# Tuning a minibinder against a Thermosulfurimonas GGDEF protein

The target is a GGDEF domain-containing protein from Thermosulfurimonas, possibly just one domain of it. Its site combines hydrophobic side chains from helices and strands with exposed loops and several basic residues.

Target sequence: MLKDPLTNFWNLRGLQRIFDHVIKKYIYSEDYLLLTFYVLLPGDKQFKPFINSILRACAHFLRGLFSPKDFFTRPQEKTFAIICVGRAIQEIQELIERLKGKSFPCRIGHHRLSIRYLVGGTNILGADSLPLVLERALSAAQKGTFIRV

Starting minibinder, 63 residues: MIEEKLEKLKKDFESIKRFYSRLFENMKKKGGSKEDVVDAFDIFADSMFNVLDNVVNFLEALQ

Computed backbone of the complex, before any changes:
């Protein structure tokens, strides 16, 4: 199973295959940037039954922000990772600045929620392993920044 | 407005075609395994379905 059944994004195994077979092995010369979005789920117990709806809403939000040529993945429960293809670092830094501190809407019955998230990103080096890139992008998300290595 | 969205769809389609043409050509050059080819095709198909979703959304917006 390479797809997350909740969102139809690539799961961690799918992300690993994209990283190994597309990026590292066959098309190294493209510029690839990894952005992470870490969803800040509401702590109120009344919304606990709706976590899956919130995660689906996040997936729809991300589809609207990026190109269909980008790779859309959800490697962990609250973590979305987007591999951006052929975009400049400066363009992605500006995107992160616009997105940090923002929320996306999610409608659940009579409730209208504003769901917050952390966003960050990093470039990908030829020597990177996927766990290293993911860890770096998640660290960047904690700061709302882009880590250039 | 409509012209801009159509141009973006054309660019996305051409960009995906160019990217995967290079991927498959590089796989032929390096002697990619059957498993690698299947993975590349699955990834390509997913990207094309995303483009098709955008085309459907564009057509629905014209109504």
């Amino acid at each position: 199973m390479l797809k997350d059944p909740l969102t139809n994004f690539w799961n961690l195994r799918g992300l690993q295959r994209i990283f190994d077979h597309v990026i590292k092995k066959y098309i190294y010369s493209e510029d690839y940037l990894l952005l992470t979005f870490y969803v800040l789920l509401p702590g109120d117990k009344q919304f606990k039954p709706f976590i899956n709806s919130i995660l689906r809403a996040c997936a729809h939000f991300l589809r609207g922000l990026f190109s269909p040529k980008d790779f859309f993945t959800r490697p962990q429960e609250k973590t979305f990772a987007i591999i951006c293809v052929g975009r400049a670092i400066q363009e992605i830094q500006e995107l992160i600045e616009r997105l940090k501190g923002k929320s996306f809407p999610c409608r659940i019955g009579h409730h209208r929620l504003s769901i917050r998230y952390l966003v960050g990103g990093t470039n990908i080096l030829g020597a990177d392993s996927l766990p290293l890139v993911l860890e770096r992008a998640l660290s960047a998300a904690q700061k709302g920044t882009f880590i250039r290595v | 407005m409509i012209e801009e969205k159509l141009e973006k769809l054309k660019k996305d389609f051409e960009s995906i075609k160019r990217f995967y043409s290079r991927l498959f050509e590089n796989m032929k050059k390096k002697g990619g395994s059957k498993e690698d080819v299947v993975d590349a095709f699955d990834i390509f198909a997913d990207s094309m379905f995303n483009v098709l979703d955008n085309v459907v959304n564009f057509l629905e917006a014209l109504q």

Binder helix 1 runs from target Pro68 and Lys69 to Tyr26, while helix 2 crosses target Trp10, Ile18 and Phe71 and reaches Lys3, Arg17, Lys25 and Arg63. All structures and outcomes here are computed, with no binding measurements behind them. Each round mutates the working design, the best so far, and is compared with it.

## Round 1: p.Leu23Arg + p.Asp42Asn + p.Asn50Gln

What happens when a leucine becomes charged alongside two milder swaps?

Prediction: The trio is expected to reduce affinity sharply. Binder Leu23 originally rests against target Val22, Tyr26 and Ile27, Asp42 grazes Trp10, and Asn50 hydrogen-bonds to Arg63. The variant cannot be placed reliably. Arginine may suit that greasy patch poorly, but its effect is not isolated.

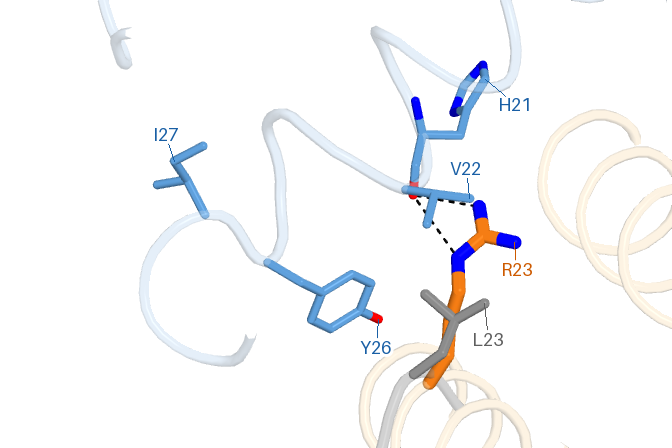
Binder p.Leu23Arg, old side chain gray and new orange, with target His21, Val22, Tyr26 and Ile27 in blue. Each close-up shows one of several predicted models, with close polar atoms joined by dashes; the discussion ignores those that don't recur across predictions.

## Round 2: p.Asp46Pro

How does proline fare in helix 2?

Prediction: This variant is predicted to bind far worse. Binder Asp46 forms a salt bridge with target Lys3 and lies against Trp10. Proline removes the charge and a backbone hydrogen-bond donor, so it may also distort the helix, though no dependable model of the complex shows this.

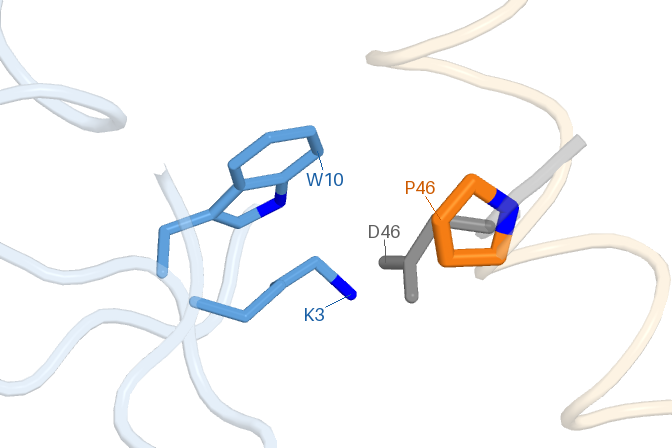
Binder p.Asp46Pro beside target Lys3 and Trp10.

## Round 3: p.Asn50Lys

What does a lysine further along helix 2 do?

Prediction: It is expected to enhance affinity. Binder Asn50 hydrogen-bonds to target Arg63 and touches Pro68. Lys50 bonds to Arg63 through its backbone and lies against Arg63, Pro68 and Phe72, while binder Asp53 gains a salt bridge to Arg63. Lysine's long hydrocarbon stem probably supplies useful packing despite the nearby positive charge. The mutation joins the working design.

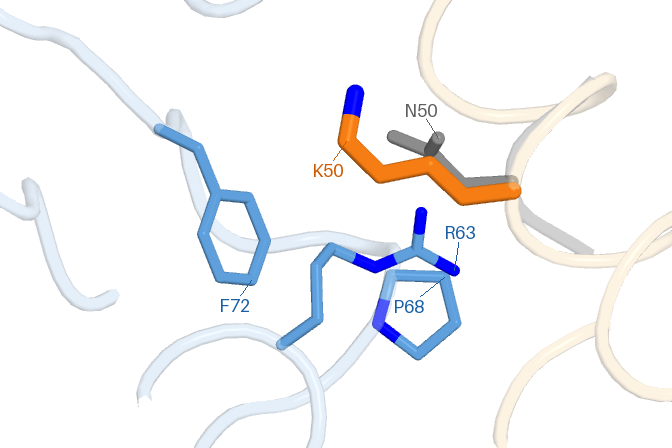
Binder p.Asn50Lys with target Arg63, Pro68 and Phe72.

## Round 4: p.Leu23Met + p.Ser33Leu + p.Asp39Asn

What if both helices and their connecting loop change together?

Prediction: The combination is predicted to be strongly deleterious. Beforehand, binder Leu23 meets the hydrophobic patch at target Tyr26, Ser33 brushes that ring, and Asp39 bonds with target Arg17 and His21. Losing the Arg17 salt bridge without compensation could matter, but the variant's placement is too uncertain to assign a cause.

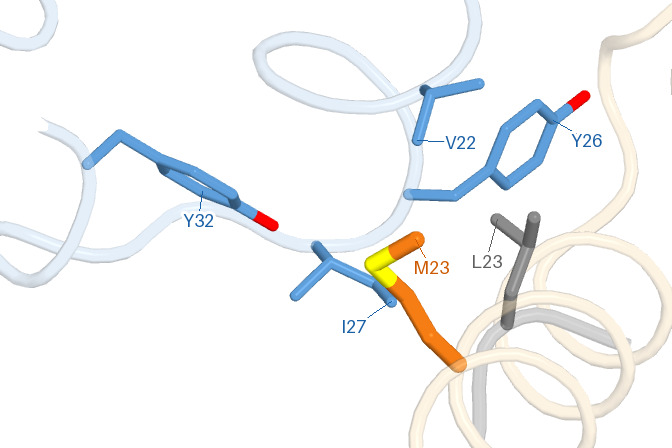
Binder p.Leu23Met, overlaid on the earlier pose, with target Val22, Tyr26, Ile27 and Tyr32.

## Round 5: p.Phe19Leu + p.Ser47Leu + p.Val51Leu

How does the interface respond to three leucines?

Prediction: Binding is predicted to be much worse. Binder Phe19 spans target Val22, Ile27, Tyr32, Phe71 and Val85, whereas Leu19 only skims Ile27 and Tyr32. Binder Leu47 reaches target Lys69 and Leu51 stays on Pro68, but binder Ile16 loses Pro68. Thinner packing at 19 or extra bulk beside the target loop could be responsible.

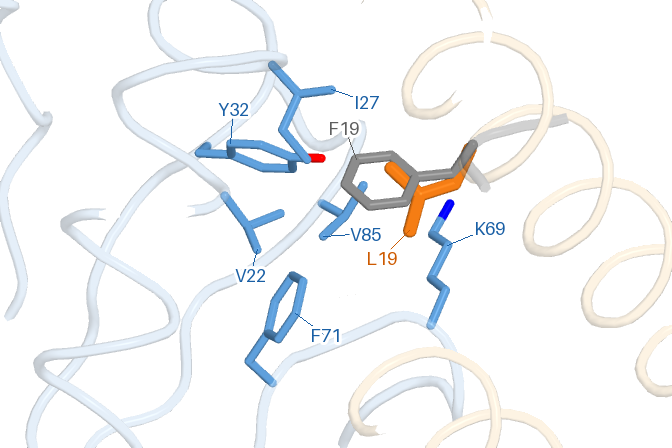
Binder p.Phe19Leu among target Val22, Ile27, Tyr32, Phe71 and Val85.

## Round 6: p.Asp12Asn

What follows from turning this helix 1 acid into an amide?

Prediction: The mutation is expected to reduce affinity. Binder Asn12 still touches target Pro68 but lacks aspartate's hydrogen bond to Ser67. A new bond from binder Lys50 to the Pro68 backbone apparently does not compensate, suggesting that a carboxylate suits this loop better.

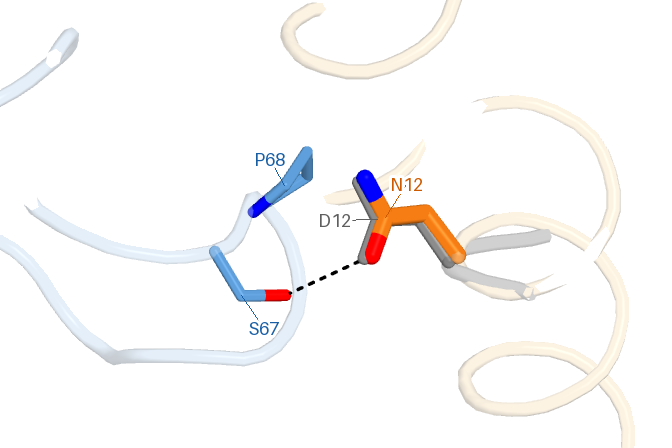
Binder p.Asp12Asn beside target Ser67 and Pro68.

## Round 7: p.Asp46Thr

How does threonine compare with aspartate at position 46?

Prediction: It is predicted to bind worse. Binder Thr46 touches target Lys3 and Trp10, but the Lys3 salt bridge becomes a hydrogen bond and the bond to Trp10 disappears. Binder Asp53 also loses its bridge to target Arg63. Although binder Asp42 and Lys50 gain contacts, charge pairing seems to matter more.

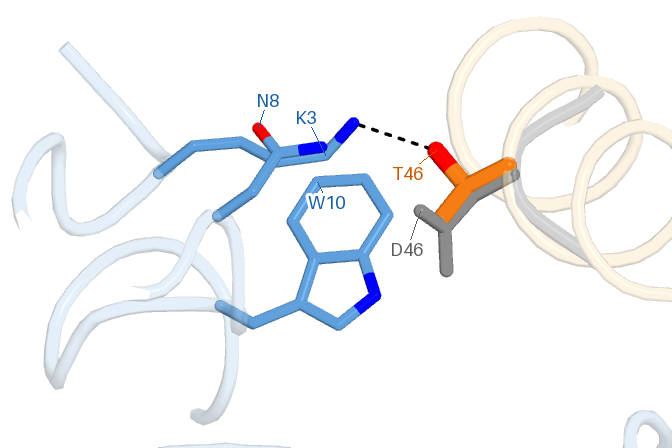
Binder p.Asp46Thr with target Lys3, Asn8 and Trp10.

## Round 8: p.Asp12Pro

What does proline do in helix 1?

Prediction: A large drop in affinity is expected. Like asparagine, binder Pro12 keeps target Pro68 and loses the Ser67 bond. Such similar contacts do not explain the greater penalty, which may come from strain in the helix.

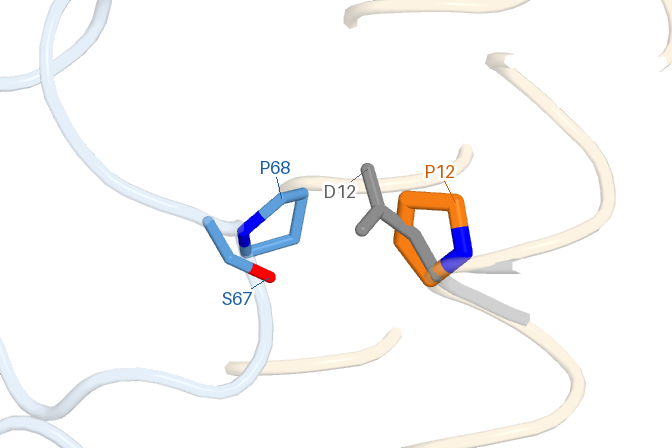
Binder p.Asp12Pro beside target Ser67 and Pro68.

## Round 9: p.Ser15Gly

Does removing a small helix 1 side chain matter?

Prediction: The mutation is predicted to be neutral. Serine and glycine alike make only glancing contact with target Lys69, so there seems little to lose. The working design keeps Ser15.

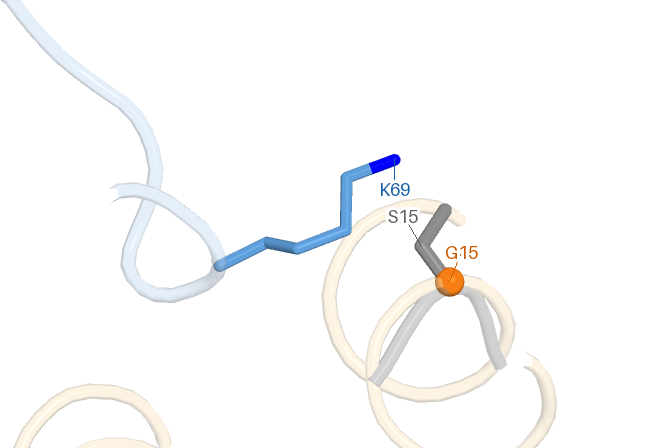
Binder p.Ser15Gly near target Lys69.

## Round 10: p.Met27Ile

What about a branched side chain late in helix 1?

Prediction: The variant is predicted to bind better. Binder Met27 and Ile27 both lean on target Tyr26, so the contacts alone give no explanation. The less flexible isoleucine may offer the ring a steadier surface. It is carried forward.

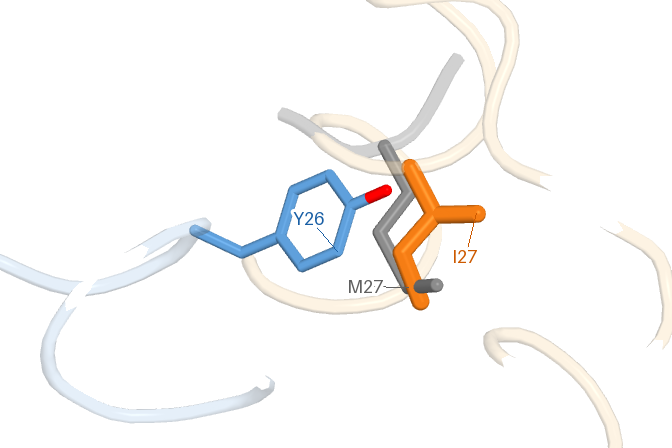
Binder p.Met27Ile beside target Tyr26.

## Round 11: p.Phe19His + p.Asp39Met + p.Ile43Thr

What if two hydrophobic positions turn polar while an acid turns hydrophobic?

Prediction: Together they are predicted to be beneficial. Binder Met39 trades aspartate's bonds to target Arg17 and His21 for packing across Trp10, Arg17, Ile18 and His21. Thr43 retains isoleucine's partners, target Trp10, Ile18 and Phe71, while His19 keeps only Tyr32 and Val85.

Elsewhere, binder Glu35 and Asp36 settle against target His21, binder Leu23 leaves target Ile27, and binder Asn26 leaves target Tyr26. Methionine's reach plausibly offsets the losses, but no mutation can be credited alone. All three enter the working design.

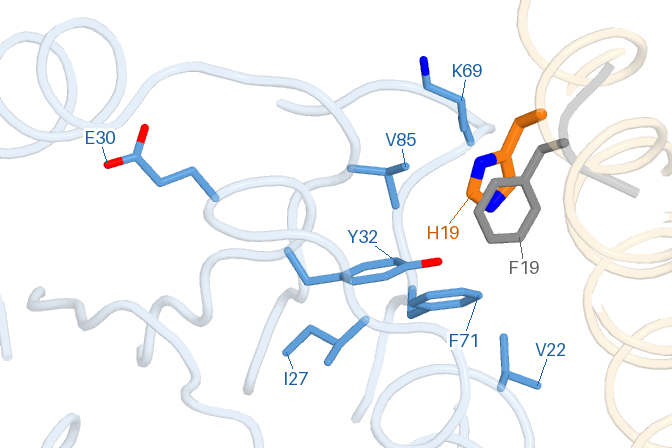
Binder p.Phe19His among target Val22, Ile27, Tyr32, Phe71 and Val85.

## Round 12: p.Ser47Ala

What is this helix 2 hydroxyl worth?

Prediction: Affinity is expected to stay about the same. Binder Ser47 hydrogen-bonds to the backbone of target Pro68, whereas alanine merely brushes the loop. Binder Lys50 picks up a bond to that backbone, perhaps compensating. Ser47 stays.

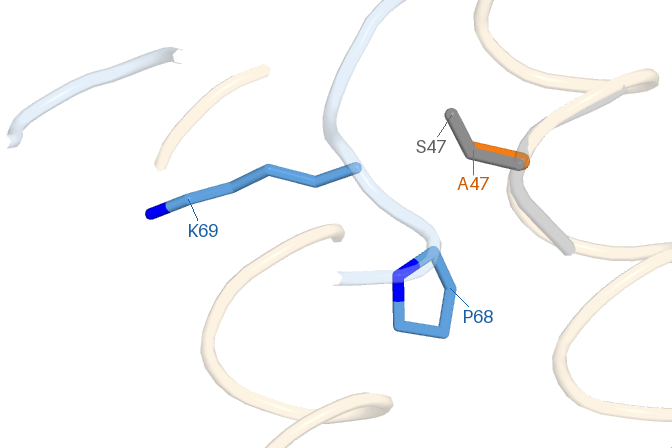
Binder p.Ser47Ala near target Pro68 and Lys69.

## Round 13: p.Asp12Tyr + p.Met39Ile + p.Lys50Tyr

How do two tyrosines and an isoleucine fare?

Prediction: The set is predicted to be deleterious. Binder Tyr12 remains on target Pro68, Ile39 exchanges target Trp10 for Val22, and Tyr50 loses target Phe72. New salt bridges, from binder Glu35 to Arg17 and Asp46 to Arg63, do not rescue it. Flexible chains may fit 39 and 50 better, though losing Asp12 could also contribute.

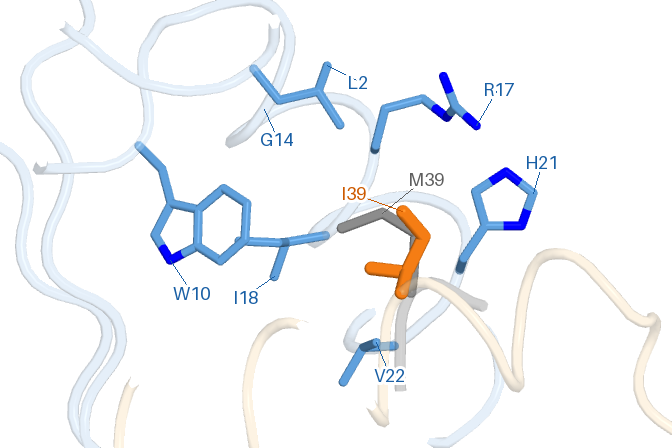
Binder p.Met39Ile with target Trp10, Arg17, Ile18, His21 and Val22.

## Round 14: p.Ser15Gly

How does glycine at 15 behave in the present working design?

Prediction: It is again predicted to be neutral. Binder Ser15 now has a hydrogen bond to target Lys69, which glycine forfeits as binder His19 gains one to target Tyr32. The serine bond appears minor or replaceable, and the working design is unchanged.

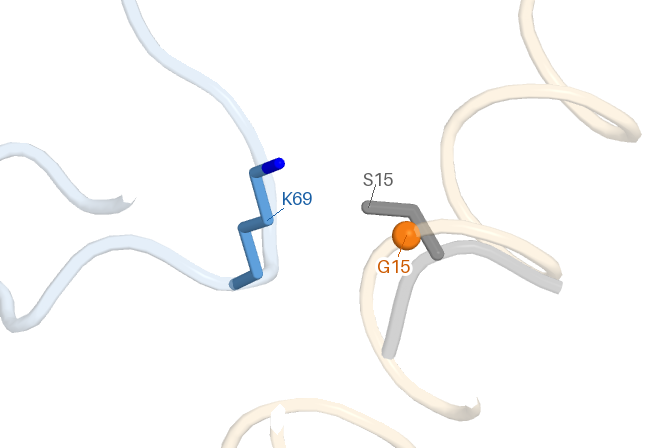
Binder p.Ser15Gly beside target Lys69.

## Round 15: p.Asn54Asp

What does another acid on helix 2 do?

Prediction: Little change in affinity is expected. Binder Asn54 hardly reaches target Arg63 and Pro68, while Asp54 forms a salt bridge with Arg63. Binder Asp53 already pairs with that arginine, so another partner may be redundant. The mutation is not kept.

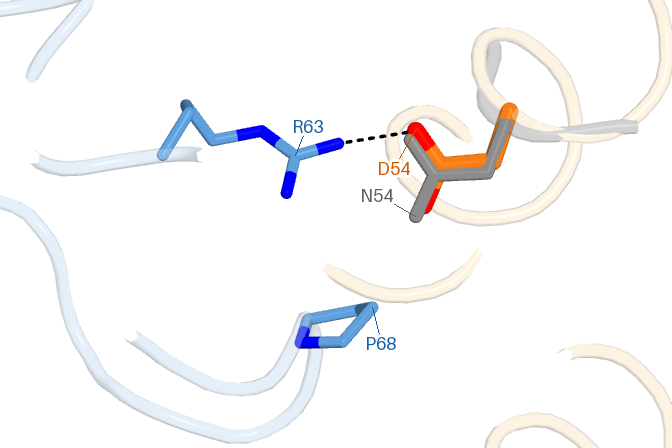
Binder p.Asn54Asp with target Arg63 and Pro68.

## Round 16: p.Tyr20Ala

What happens when a helix 1 ring is trimmed away?

Prediction: The variant is predicted to bind about as well. Binder Tyr20 only grazes target Phe71, and alanine makes no lasting contact. With small gains and losses elsewhere, the ring seems peripheral. Tyr20 remains.

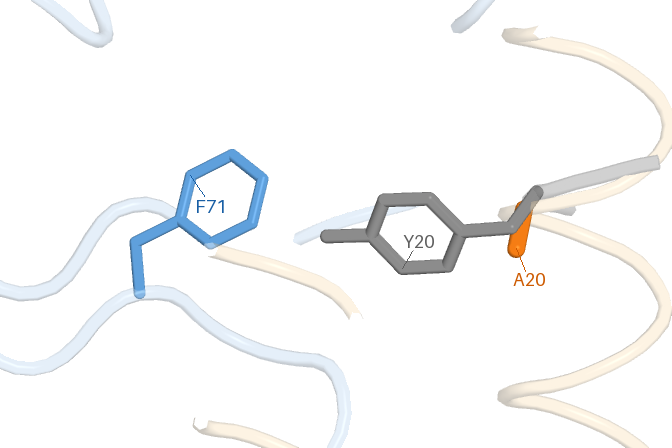
Binder p.Tyr20Ala near target Phe71.

## The final design

The best design carries p.Phe19His + p.Met27Ile + p.Asp39Met + p.Ile43Thr + p.Asn50Lys. It is predicted to bind far better than the start, with a confidently modelled interface.

Final sequence: MIEEKLEKLKKDFESIKRHYSRLFENIKKKGGSKEDVVMAFDTFADSMFKVLDNVVNFLEALQ

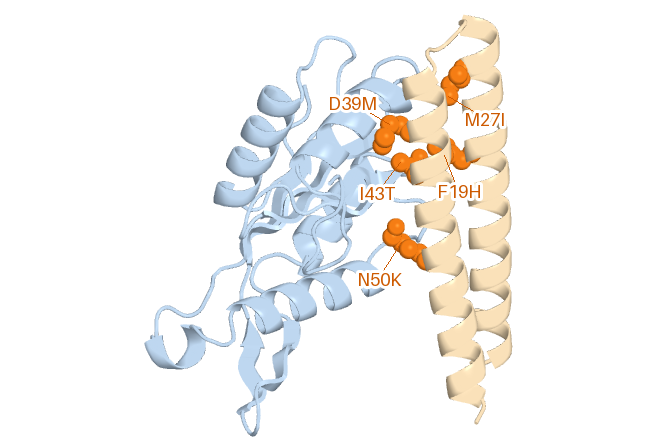
The final complex, target pale blue and binder pale orange, with side chains that differ from the start as orange spheres.

## What this target wants

The predictions favor nonpolar packing bordered by acids. On helix 1, they favor Asp12 beside target Pro68, and hydrophobic Leu23 and Ile27 against target Tyr26. On helix 2, they favor the long Lys50 across target Arg63, Pro68 and Phe72, and acidic Asp46 at target Lys3. Binder Asp36 and Asp53 add modelled salt bridges to target Lys25 and Arg63. In the middle, the ring of His19, flexible Met39 and small Thr43 are favored as a set.

The predictions argue against proline or other tested neutral replacements at binder positions 12 and 46. Replacing Leu23, or placing leucines at 19, 47 and 51, also looks risky, though that evidence comes only from combinations. Positions 15, 20, 47 and 54 tolerate the single mutations tried, a reminder that gaining or losing a polar contact need not shift predicted affinity.